# Side-chain edits in a minibinder for a Trm112p-like protein

The target is a Trm112p-like protein from Verrucomicrobiota.

Target sequence: MDLHWINDFLPTFRCPHTHQPLRWAEAEDLQRHGRAADEQALVNQDGSRFYPIDNGIPVLLPQES

Starting binder sequence: SVELNRLLAELERGIRATARVPDAEFQRKLRMVRRFLRFAKRFRDEMLPTMSPAKLASFIIITRSFIAFHQRELARAKRRLGLPQ

The two are predicted to dock like this:
Amino acid sequence: MDLHWINDFLPTFRCPHTHQPLRWAEAEDLQRHGRAADEQALVNQDGSRFYPIDNGIPVLLPQES
Amino acid sequence: SVELNRLLAELERGIRATARVPDAEFQRKLRMVRRFLRFAKRFRDEMLPTMSPAKLASFIIITRSFIAFHQRELARAKRRLGLPQ
Repeated sequence: MDLHWINDFLPTFRCPHTHQPLRWAEAEDLQRHGRAADEQALVNQDGSRFYPIDNGIPVLLPQES
Repeated sequence: SVELNRLLAELERGIRATARVPDAEFQRKLRMVRRFLRFAKRFRDEMLPTMSPAKLASFIIITRSFIAFHQRELARAKRRLGLPQ
């Protein structure tokens, strides 16, 4: 699946919870959220909110606590 | 989806209305917004029949972000050009 479009537009994305910019998840973020080390996903700046990519689309849903 | 179609039409109208703004920084940003619109229309047409509610909601959030981005960049351009809001 082509993820280049996410990279192209990433500077405009905002976390739906914190309104912080989003970034690609790093290995530490993936481990923190119990994900496979090779998964591609987005996180907010401090890595506390995790947004998986499903078939080329970031799943940016507000989560209930 | 009615909401996604409405948002894409809104973004397209905004792009058309601001196509001649004589501000180089704005025109660079507008090119990115145009690229998103083309991508979004193709993605809607190809993926909508199989798109889960979660993916649709996420794409709507992304589309709203581009509408807001376009509006912010237009406001910045108007300030640089000395134009009223």

All structures and outcomes here are computed predictions rather than measurements, and real binding may differ.

## Variant 1

The starting binder is the first parent, and its edits are phenylalanine 43 to isoleucine and serine 58 to isoleucine. Phe43, on helix 2, rests against target Ile57. Ser58, on helix 3, touches target Val59 and Leu60 and hydrogen-bonds to the latter's backbone.

With these edits in place, the binder is predicted to bind worse, and the parent stays. No reliable bound arrangement emerges. Isoleucine cannot make serine's side-chain hydrogen bond, which may matter, but either edit could be responsible.

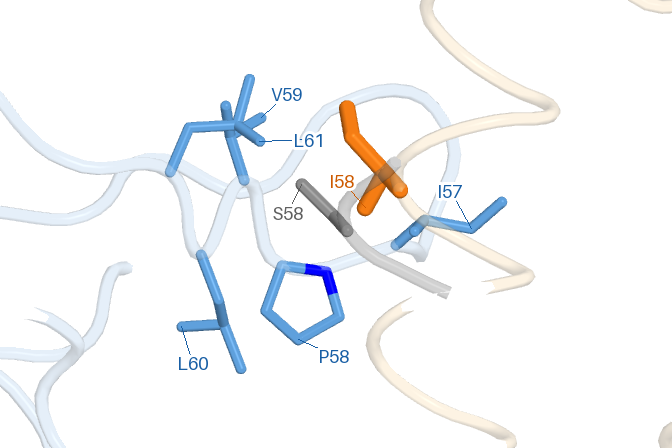
Binder serine 58 to isoleucine beside target Ile57 through Leu61, with the old side chain gray, the new one orange and target residues blue. Each close-up shows one of several predicted models, with close polar atoms joined by dashes; a bond that most other predictions lack is treated as absent in the text.

## Variant 2

The edits are arginine 16 to glutamate and methionine 32 to phenylalanine. Arg16, on helix 1, has no lasting target contact, while Met32, on helix 2, meets target Phe9.

The result is predicted to bind far more tightly and becomes the parent. Glu16 stays off the interface, and Phe32 keeps the contact with target Phe9. Binder Phe39 also reaches that ring as Arg35 leaves it, and Ser58 gains a hydrogen bond to the target Pro58 backbone. Rearranged aromatic packing may help in this setting, though neither edit is tested alone.

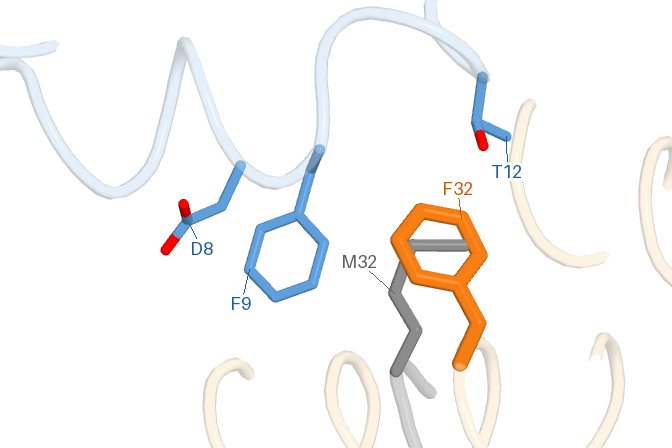
Binder methionine 32 to phenylalanine, with target Asp8, Phe9 and Thr12.

## Variant 3

Phenylalanine 32 to lysine is paired with phenylalanine 66 to isoleucine. Both rings touch target Phe9, and Phe66, on helix 3, also touches target Thr12.

Here the edits lower predicted binding and are dropped. The binder shifts: Lys32 meets target Asp8 and Phe9, and Ile66 meets target Trp5 and Phe9. Binder Phe36 and Phe39 leave target Phe9 for other partners. The new seating may fit less well, but the cost cannot be assigned to one edit.

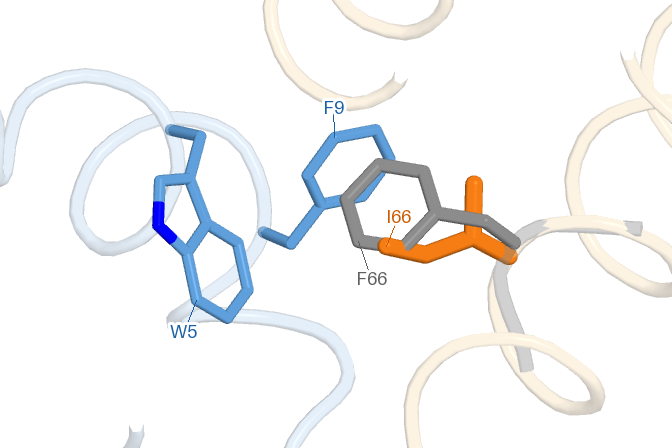
Binder phenylalanine 66 to isoleucine near target Trp5 and Phe9, with the old binder overlaid on the new pose.

## Variant 4

The edits are phenylalanine 43 to alanine, methionine 47 to glutamine and phenylalanine 66 to isoleucine. Phe43 touches target Ile57, Met47 on helix 2 has no regular partner, and Phe66 touches target Phe9 and Thr12.

Were the binder to take on all three, the expected result would be improved binding, so they are carried forward. Ala43 only grazes target Ile57, Gln47 hydrogen-bonds to the target Asn55 backbone, and Ile66 lies against target Trp5 and Phe9. Since Ile66 also appears in variant 3, its companions seem to matter: a smaller residue 43 may let helix 2 settle where the glutamine amide reaches the loop.

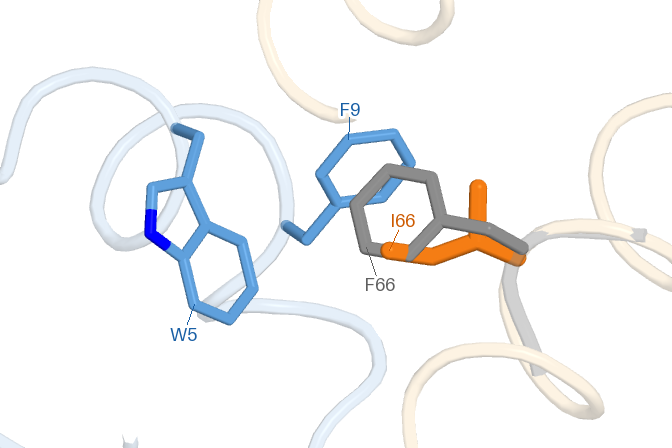
Binder phenylalanine 66 to isoleucine beside target Trp5 and Phe9, with the old binder superimposed on the new pose.

## Variant 5

This variant changes arginine 35 to glutamine, alanine 54 to arginine and serine 58 to phenylalanine. Arg35, on helix 2, touches target His4 and forms a salt bridge with Asp8. On helix 3, Ala54 touches target Leu61 and Gln63, and Ser58 hydrogen-bonds to the target backbone at Leu60 and Leu61.

If these edits go ahead, the parent is predicted to be by far the better binder, so it stays. The variant cannot be placed on the target with confidence. Crowding at the loop and removal of the salt bridge and serine hydroxyl are all plausible causes.

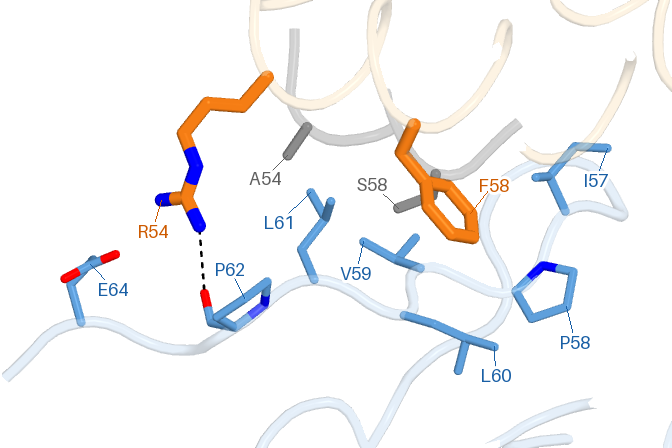
Binder serine 58 to phenylalanine and alanine 54 to arginine, with target Ile57 through Pro62 and Glu64.

## Variant 6

On helix 3, the edits are phenylalanine 59 to valine and isoleucine 61 to valine. The old side chains touch target Ile57 and Leu61, respectively.

With both valines in place, predicted binding is about the same, and the parent is kept. Val59 just brushes target Ile57, and Val61 has no consistent contact. The diminished contacts apparently contribute little in this parent.

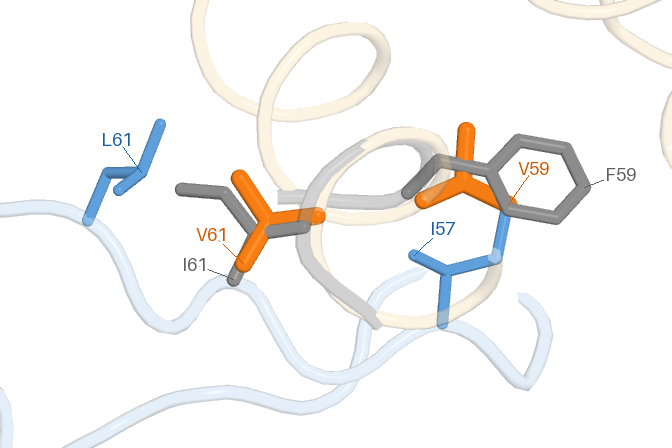
Binder phenylalanine 59 to valine and isoleucine 61 to valine, with target Ile57 and Leu61.

## Variant 7

Isoleucine 61 to leucine accompanies serine 65 to isoleucine, also on helix 3. Ile61 touches target Leu61, while Ser65 hardly reaches target Thr12.

The resulting design is a tighter binder in the prediction and becomes the parent. Binder Leu61 spans target Leu60 and Leu61, although Ala54 loses the latter contact, and Ile65 meets target Phe13. Covering more nonpolar surface probably explains the pair's gain.

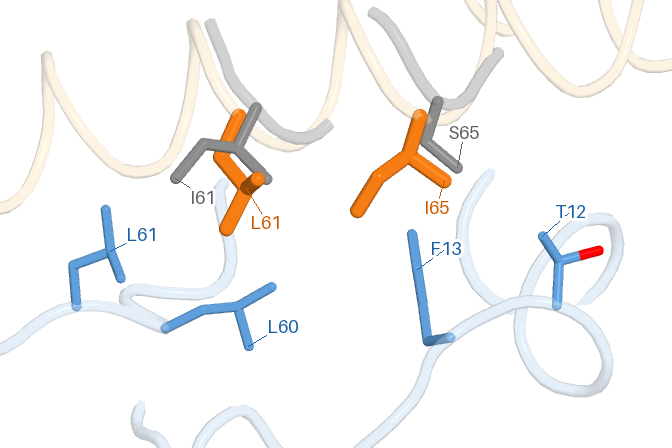
Binder isoleucine 61 to leucine and serine 65 to isoleucine, with target Thr12, Phe13, Leu60 and Leu61.

## Variant 8

The edits are alanine 43 to phenylalanine and isoleucine 62 to methionine. Ala43 skims target Ile57, and Ile62, on helix 3, nestles among target Trp5, Phe13, Pro58 and Leu60.

Here the edits sharply lower predicted binding, and neither is kept. Phe43 touches target Ile57, and Met62 adds that residue to isoleucine's partners, while binder Leu61 loses target Leu60. The contacts hardly explain so large a loss. Flexible methionine may fit less snugly, or the restored ring may crowd the interface.

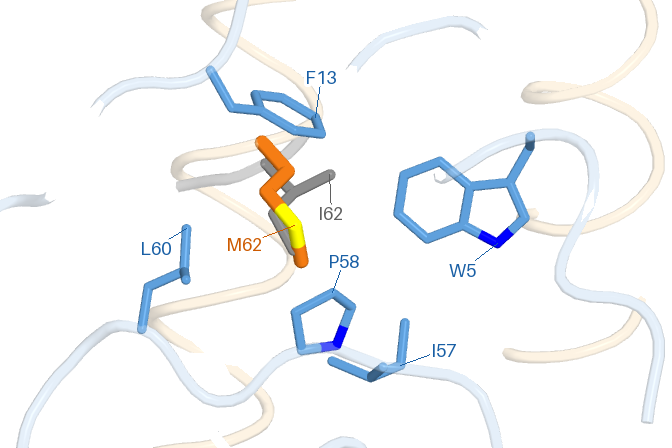
Binder isoleucine 62 to methionine, with target Trp5, Phe13, Ile57, Pro58 and Leu60.

## Variant 9

Phenylalanine 39 to tyrosine joins leucine 61 to valine. Phe39, on helix 2, lies against target Trp5, Gly56 and Ile57, and binder Leu61 against target Leu60 and Leu61.

Were the binder to adopt these, a loss of binding would be expected, so the parent stands. Tyr39 hydrogen-bonds to the target backbone at Asn55 and Gly56 but leaves Ile57, and Val61 loses steady contact. The new bonds may not repay the lost packing and the cost of stripping water from a hydroxyl.

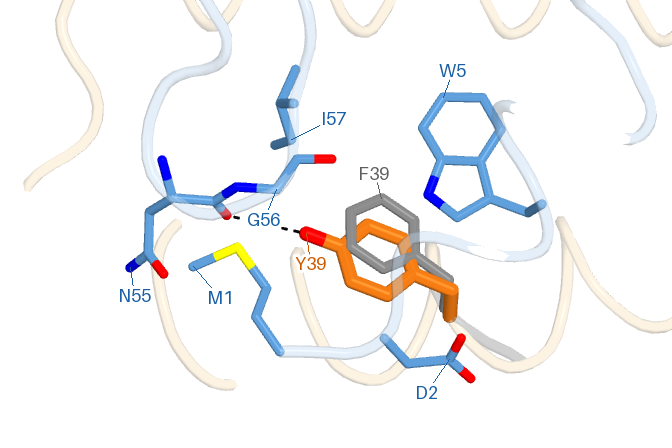
Binder phenylalanine 39 to tyrosine, with target residues including Trp5, Asn55, Gly56 and Ile57.

## Variant 10

The edits are alanine 24 to proline, phenylalanine 32 to lysine and isoleucine 60 to methionine. Only Phe32 consistently touches the target, at Asp8 and Phe9.

If these go ahead, the parent is roughly matched in predicted binding, and it is retained. Pro24 and Met60 stay off the interface, and Lys32 keeps both of the ring's partners. Its long, positively tipped chain may suit this aromatic and acidic patch, so a ring seems dispensable in this parent.

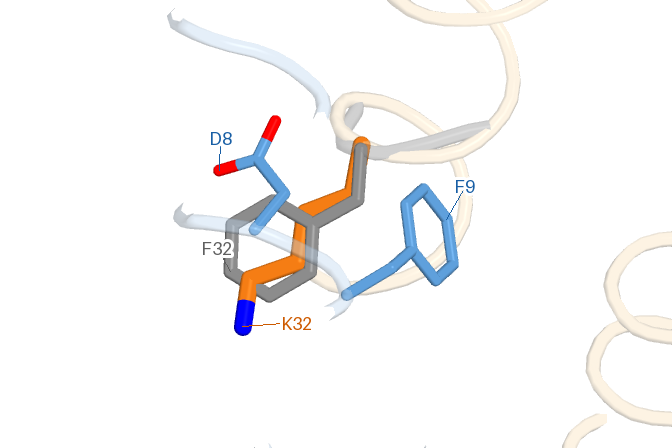
Binder phenylalanine 32 to lysine, with target Asp8 and Phe9.

## Variant 11

Phenylalanine 39 to isoleucine comes with isoleucine 62 to leucine. Both old residues touch target Trp5, with Phe39 extending to target Gly56 and Ile57, and Ile62 to target Phe13, Pro58 and Leu60.

With this pair in place, the binder is expected to bind far worse, and the parent stays. Ile39 retains only target Trp5, and Leu62 loses target Leu60. Both positions bridge the target's helix and loop, which probably takes a particular shape as well as hydrophobicity.

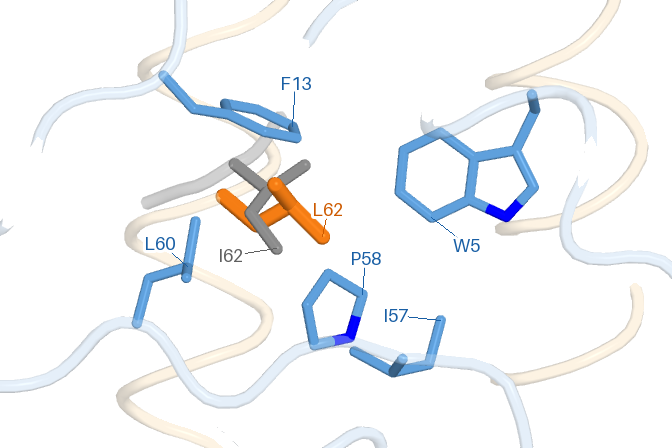
Binder isoleucine 62 to leucine, with target Trp5, Phe13, Ile57, Pro58 and Leu60.

## Variant 12

The edits are arginine 35 to lysine, alanine 54 to lysine and lysine 55 to arginine. Arg35 and Lys55 form salt bridges with target Asp8 and Asp54, respectively, and Ala54 touches target Gln63.

The resulting binder is predicted to be about as tight as the parent, which remains. Lys35 preserves its salt bridge, and Lys54 meets target Val59 and Leu61. Arg55 loses its bridge but still hydrogen-bonds to the target Asp54 backbone. Gains and losses may be small or may cancel.

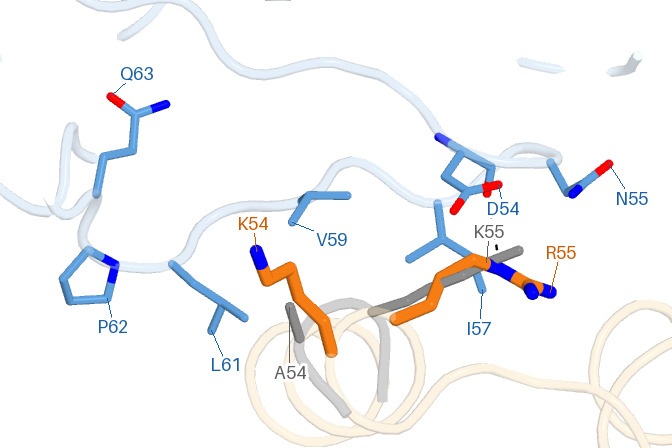
Binder lysine 55 to arginine and alanine 54 to lysine, with target residues including Asp54, Ile57, Val59, Leu61 and Gln63.

## Variant 13

This variant changes phenylalanine 32 to aspartate, serine 58 to methionine and arginine 72 to threonine. Phe32 touches target Asp8 and Phe9, Ser58 bonds to the target loop's backbone, and Arg72, on helix 3, grazes target Thr12.

Here the edits lower computed binding and are set aside. Asp32 brings a negative charge close to target Asp8, Met58 touches target Leu60 and Leu61 without hydrogen bonds, and Thr72 has no stable partner. Repulsion and the missing bonds could each contribute.

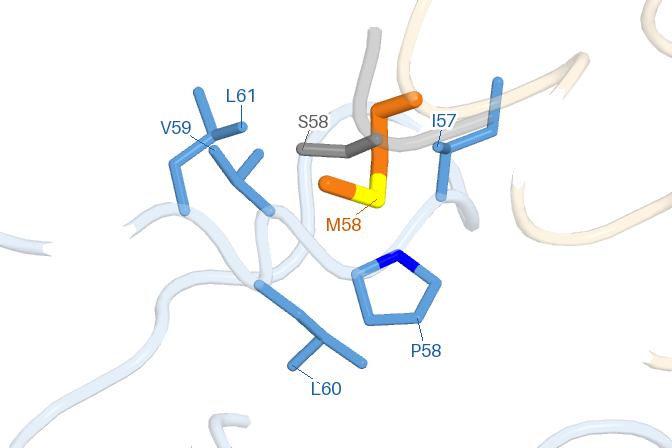
Binder serine 58 to methionine, with target Ile57 through Leu61.

## Variant 14

The edits are arginine 35 to leucine, phenylalanine 59 to methionine and isoleucine 62 to valine. Arg35 pairs with target Asp8, Phe59 touches target Ile57, and Ile62 contacts target Trp5, Phe13, Pro58 and Leu60.

Were the binder to take these on, the predicted loss of binding would be large, so the parent is kept. Leu35 touches target His4 and Trp5 without a salt bridge, Met59 keeps target Ile57, and Val62 loses target Pro58 and Leu60. An underfilled pocket and the missing charge are likely contributors.

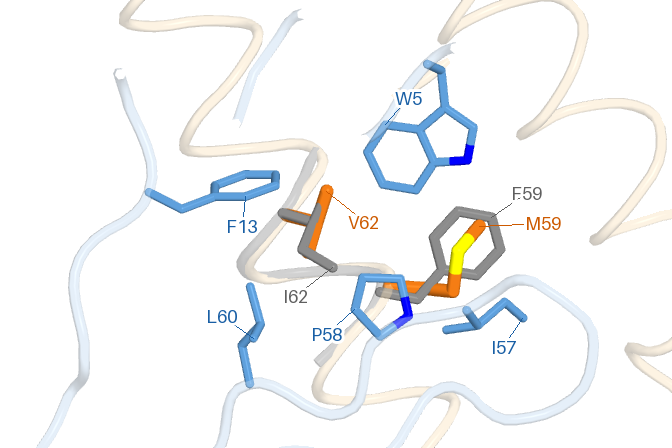
Binder isoleucine 62 to valine and phenylalanine 59 to methionine, with target Trp5, Phe13, Ile57, Pro58 and Leu60.

## Variant 15

Arginine 35 to tyrosine is combined with phenylalanine 59 to tyrosine. Arg35 lies along target His4 and Trp5 while pairing with Asp8, and Phe59 touches target Ile57.

If both go ahead, the parent is expected to remain the better binder, and it stays. Tyr35 keeps the packing and hydrogen-bonds to target Asp2, while Tyr59 still meets target Ile57. A neutral hydrogen bond may be a poor substitute for the salt bridge, although Tyr59 could share the cost.

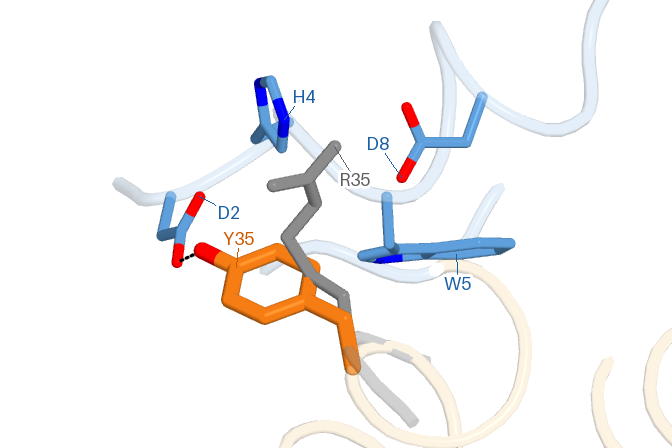
Binder arginine 35 to tyrosine, with target Asp2, His4, Trp5 and Asp8.

## Variant 16

The edits are phenylalanine 36 to isoleucine and isoleucine 62 to tryptophan. Phe36, on helix 2, touches target Trp5, as does Ile62, which also meets target Phe13, Pro58 and Leu60.

With these in place, predicted binding is far worse, and both are dropped. The modelled complex is too uncertain to assign contacts. Tryptophan plausibly overfills the pocket, and losing the Phe36 ring may add to the damage.

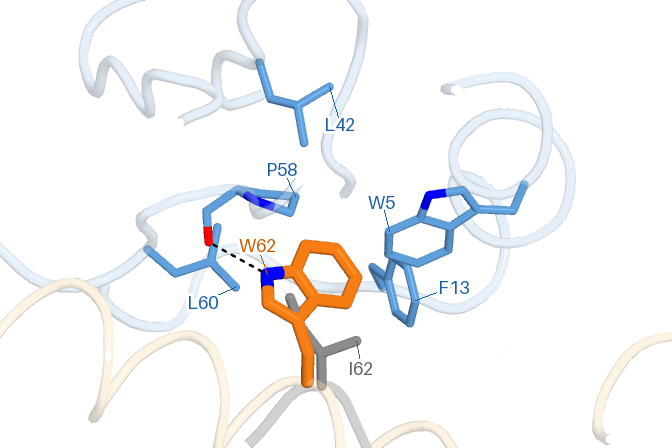
Binder isoleucine 62 to tryptophan, with target Trp5, Phe13, Leu42, Pro58 and Leu60.

## What the target wants from a binder

The best design is variant 7, which also carries the edits of variants 2 and 4. It is predicted to bind far better than the start, with a confidently modelled interface.

Final binder sequence: SVELNRLLAELERGIEATARVPDAEFQRKLRFVRRFLRFAKRARDEQLPTMSPAKLASFILITRIIIAFHQRELARAKRRLGLPQ

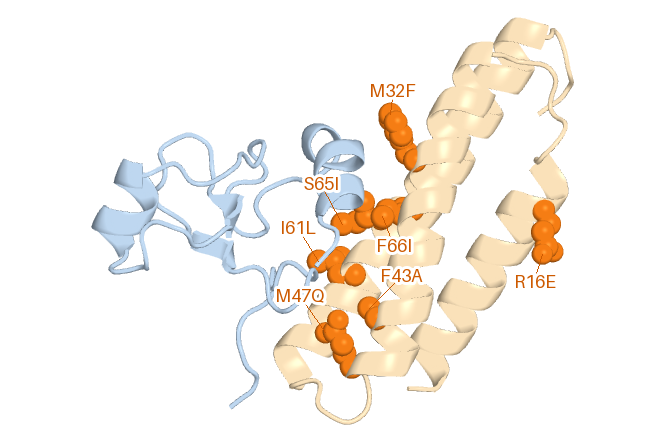
The final complex, with the target pale blue, the binder pale orange and side chains that differ from the start as orange spheres.

The predictions favor a nonpolar face on binder helices 2 and 3, covering target Trp5, Phe9, Phe13 and the loop from Gly56 to Leu61. Binder Ile62 and Phe39 appear central: every variant replacing either fares worse, though always alongside other edits. Binder Phe36 and the aliphatic Leu61, Ile65 and Ile66 extend this face.

The favored polar residues on the binder are a small hydrogen-bonding serine at 58, a glutamine at 47 reaching the target Asn55 backbone, and a positive charge at 35 facing target Asp8. Binder positions 32, 54, 55 and 59 tolerate some variation in the combinations tried.

The predictions argue against resizing or reshaping binder Ile62, adding bulk at 58, removing the charge at 35, or placing an acid at 32 beside target Asp8.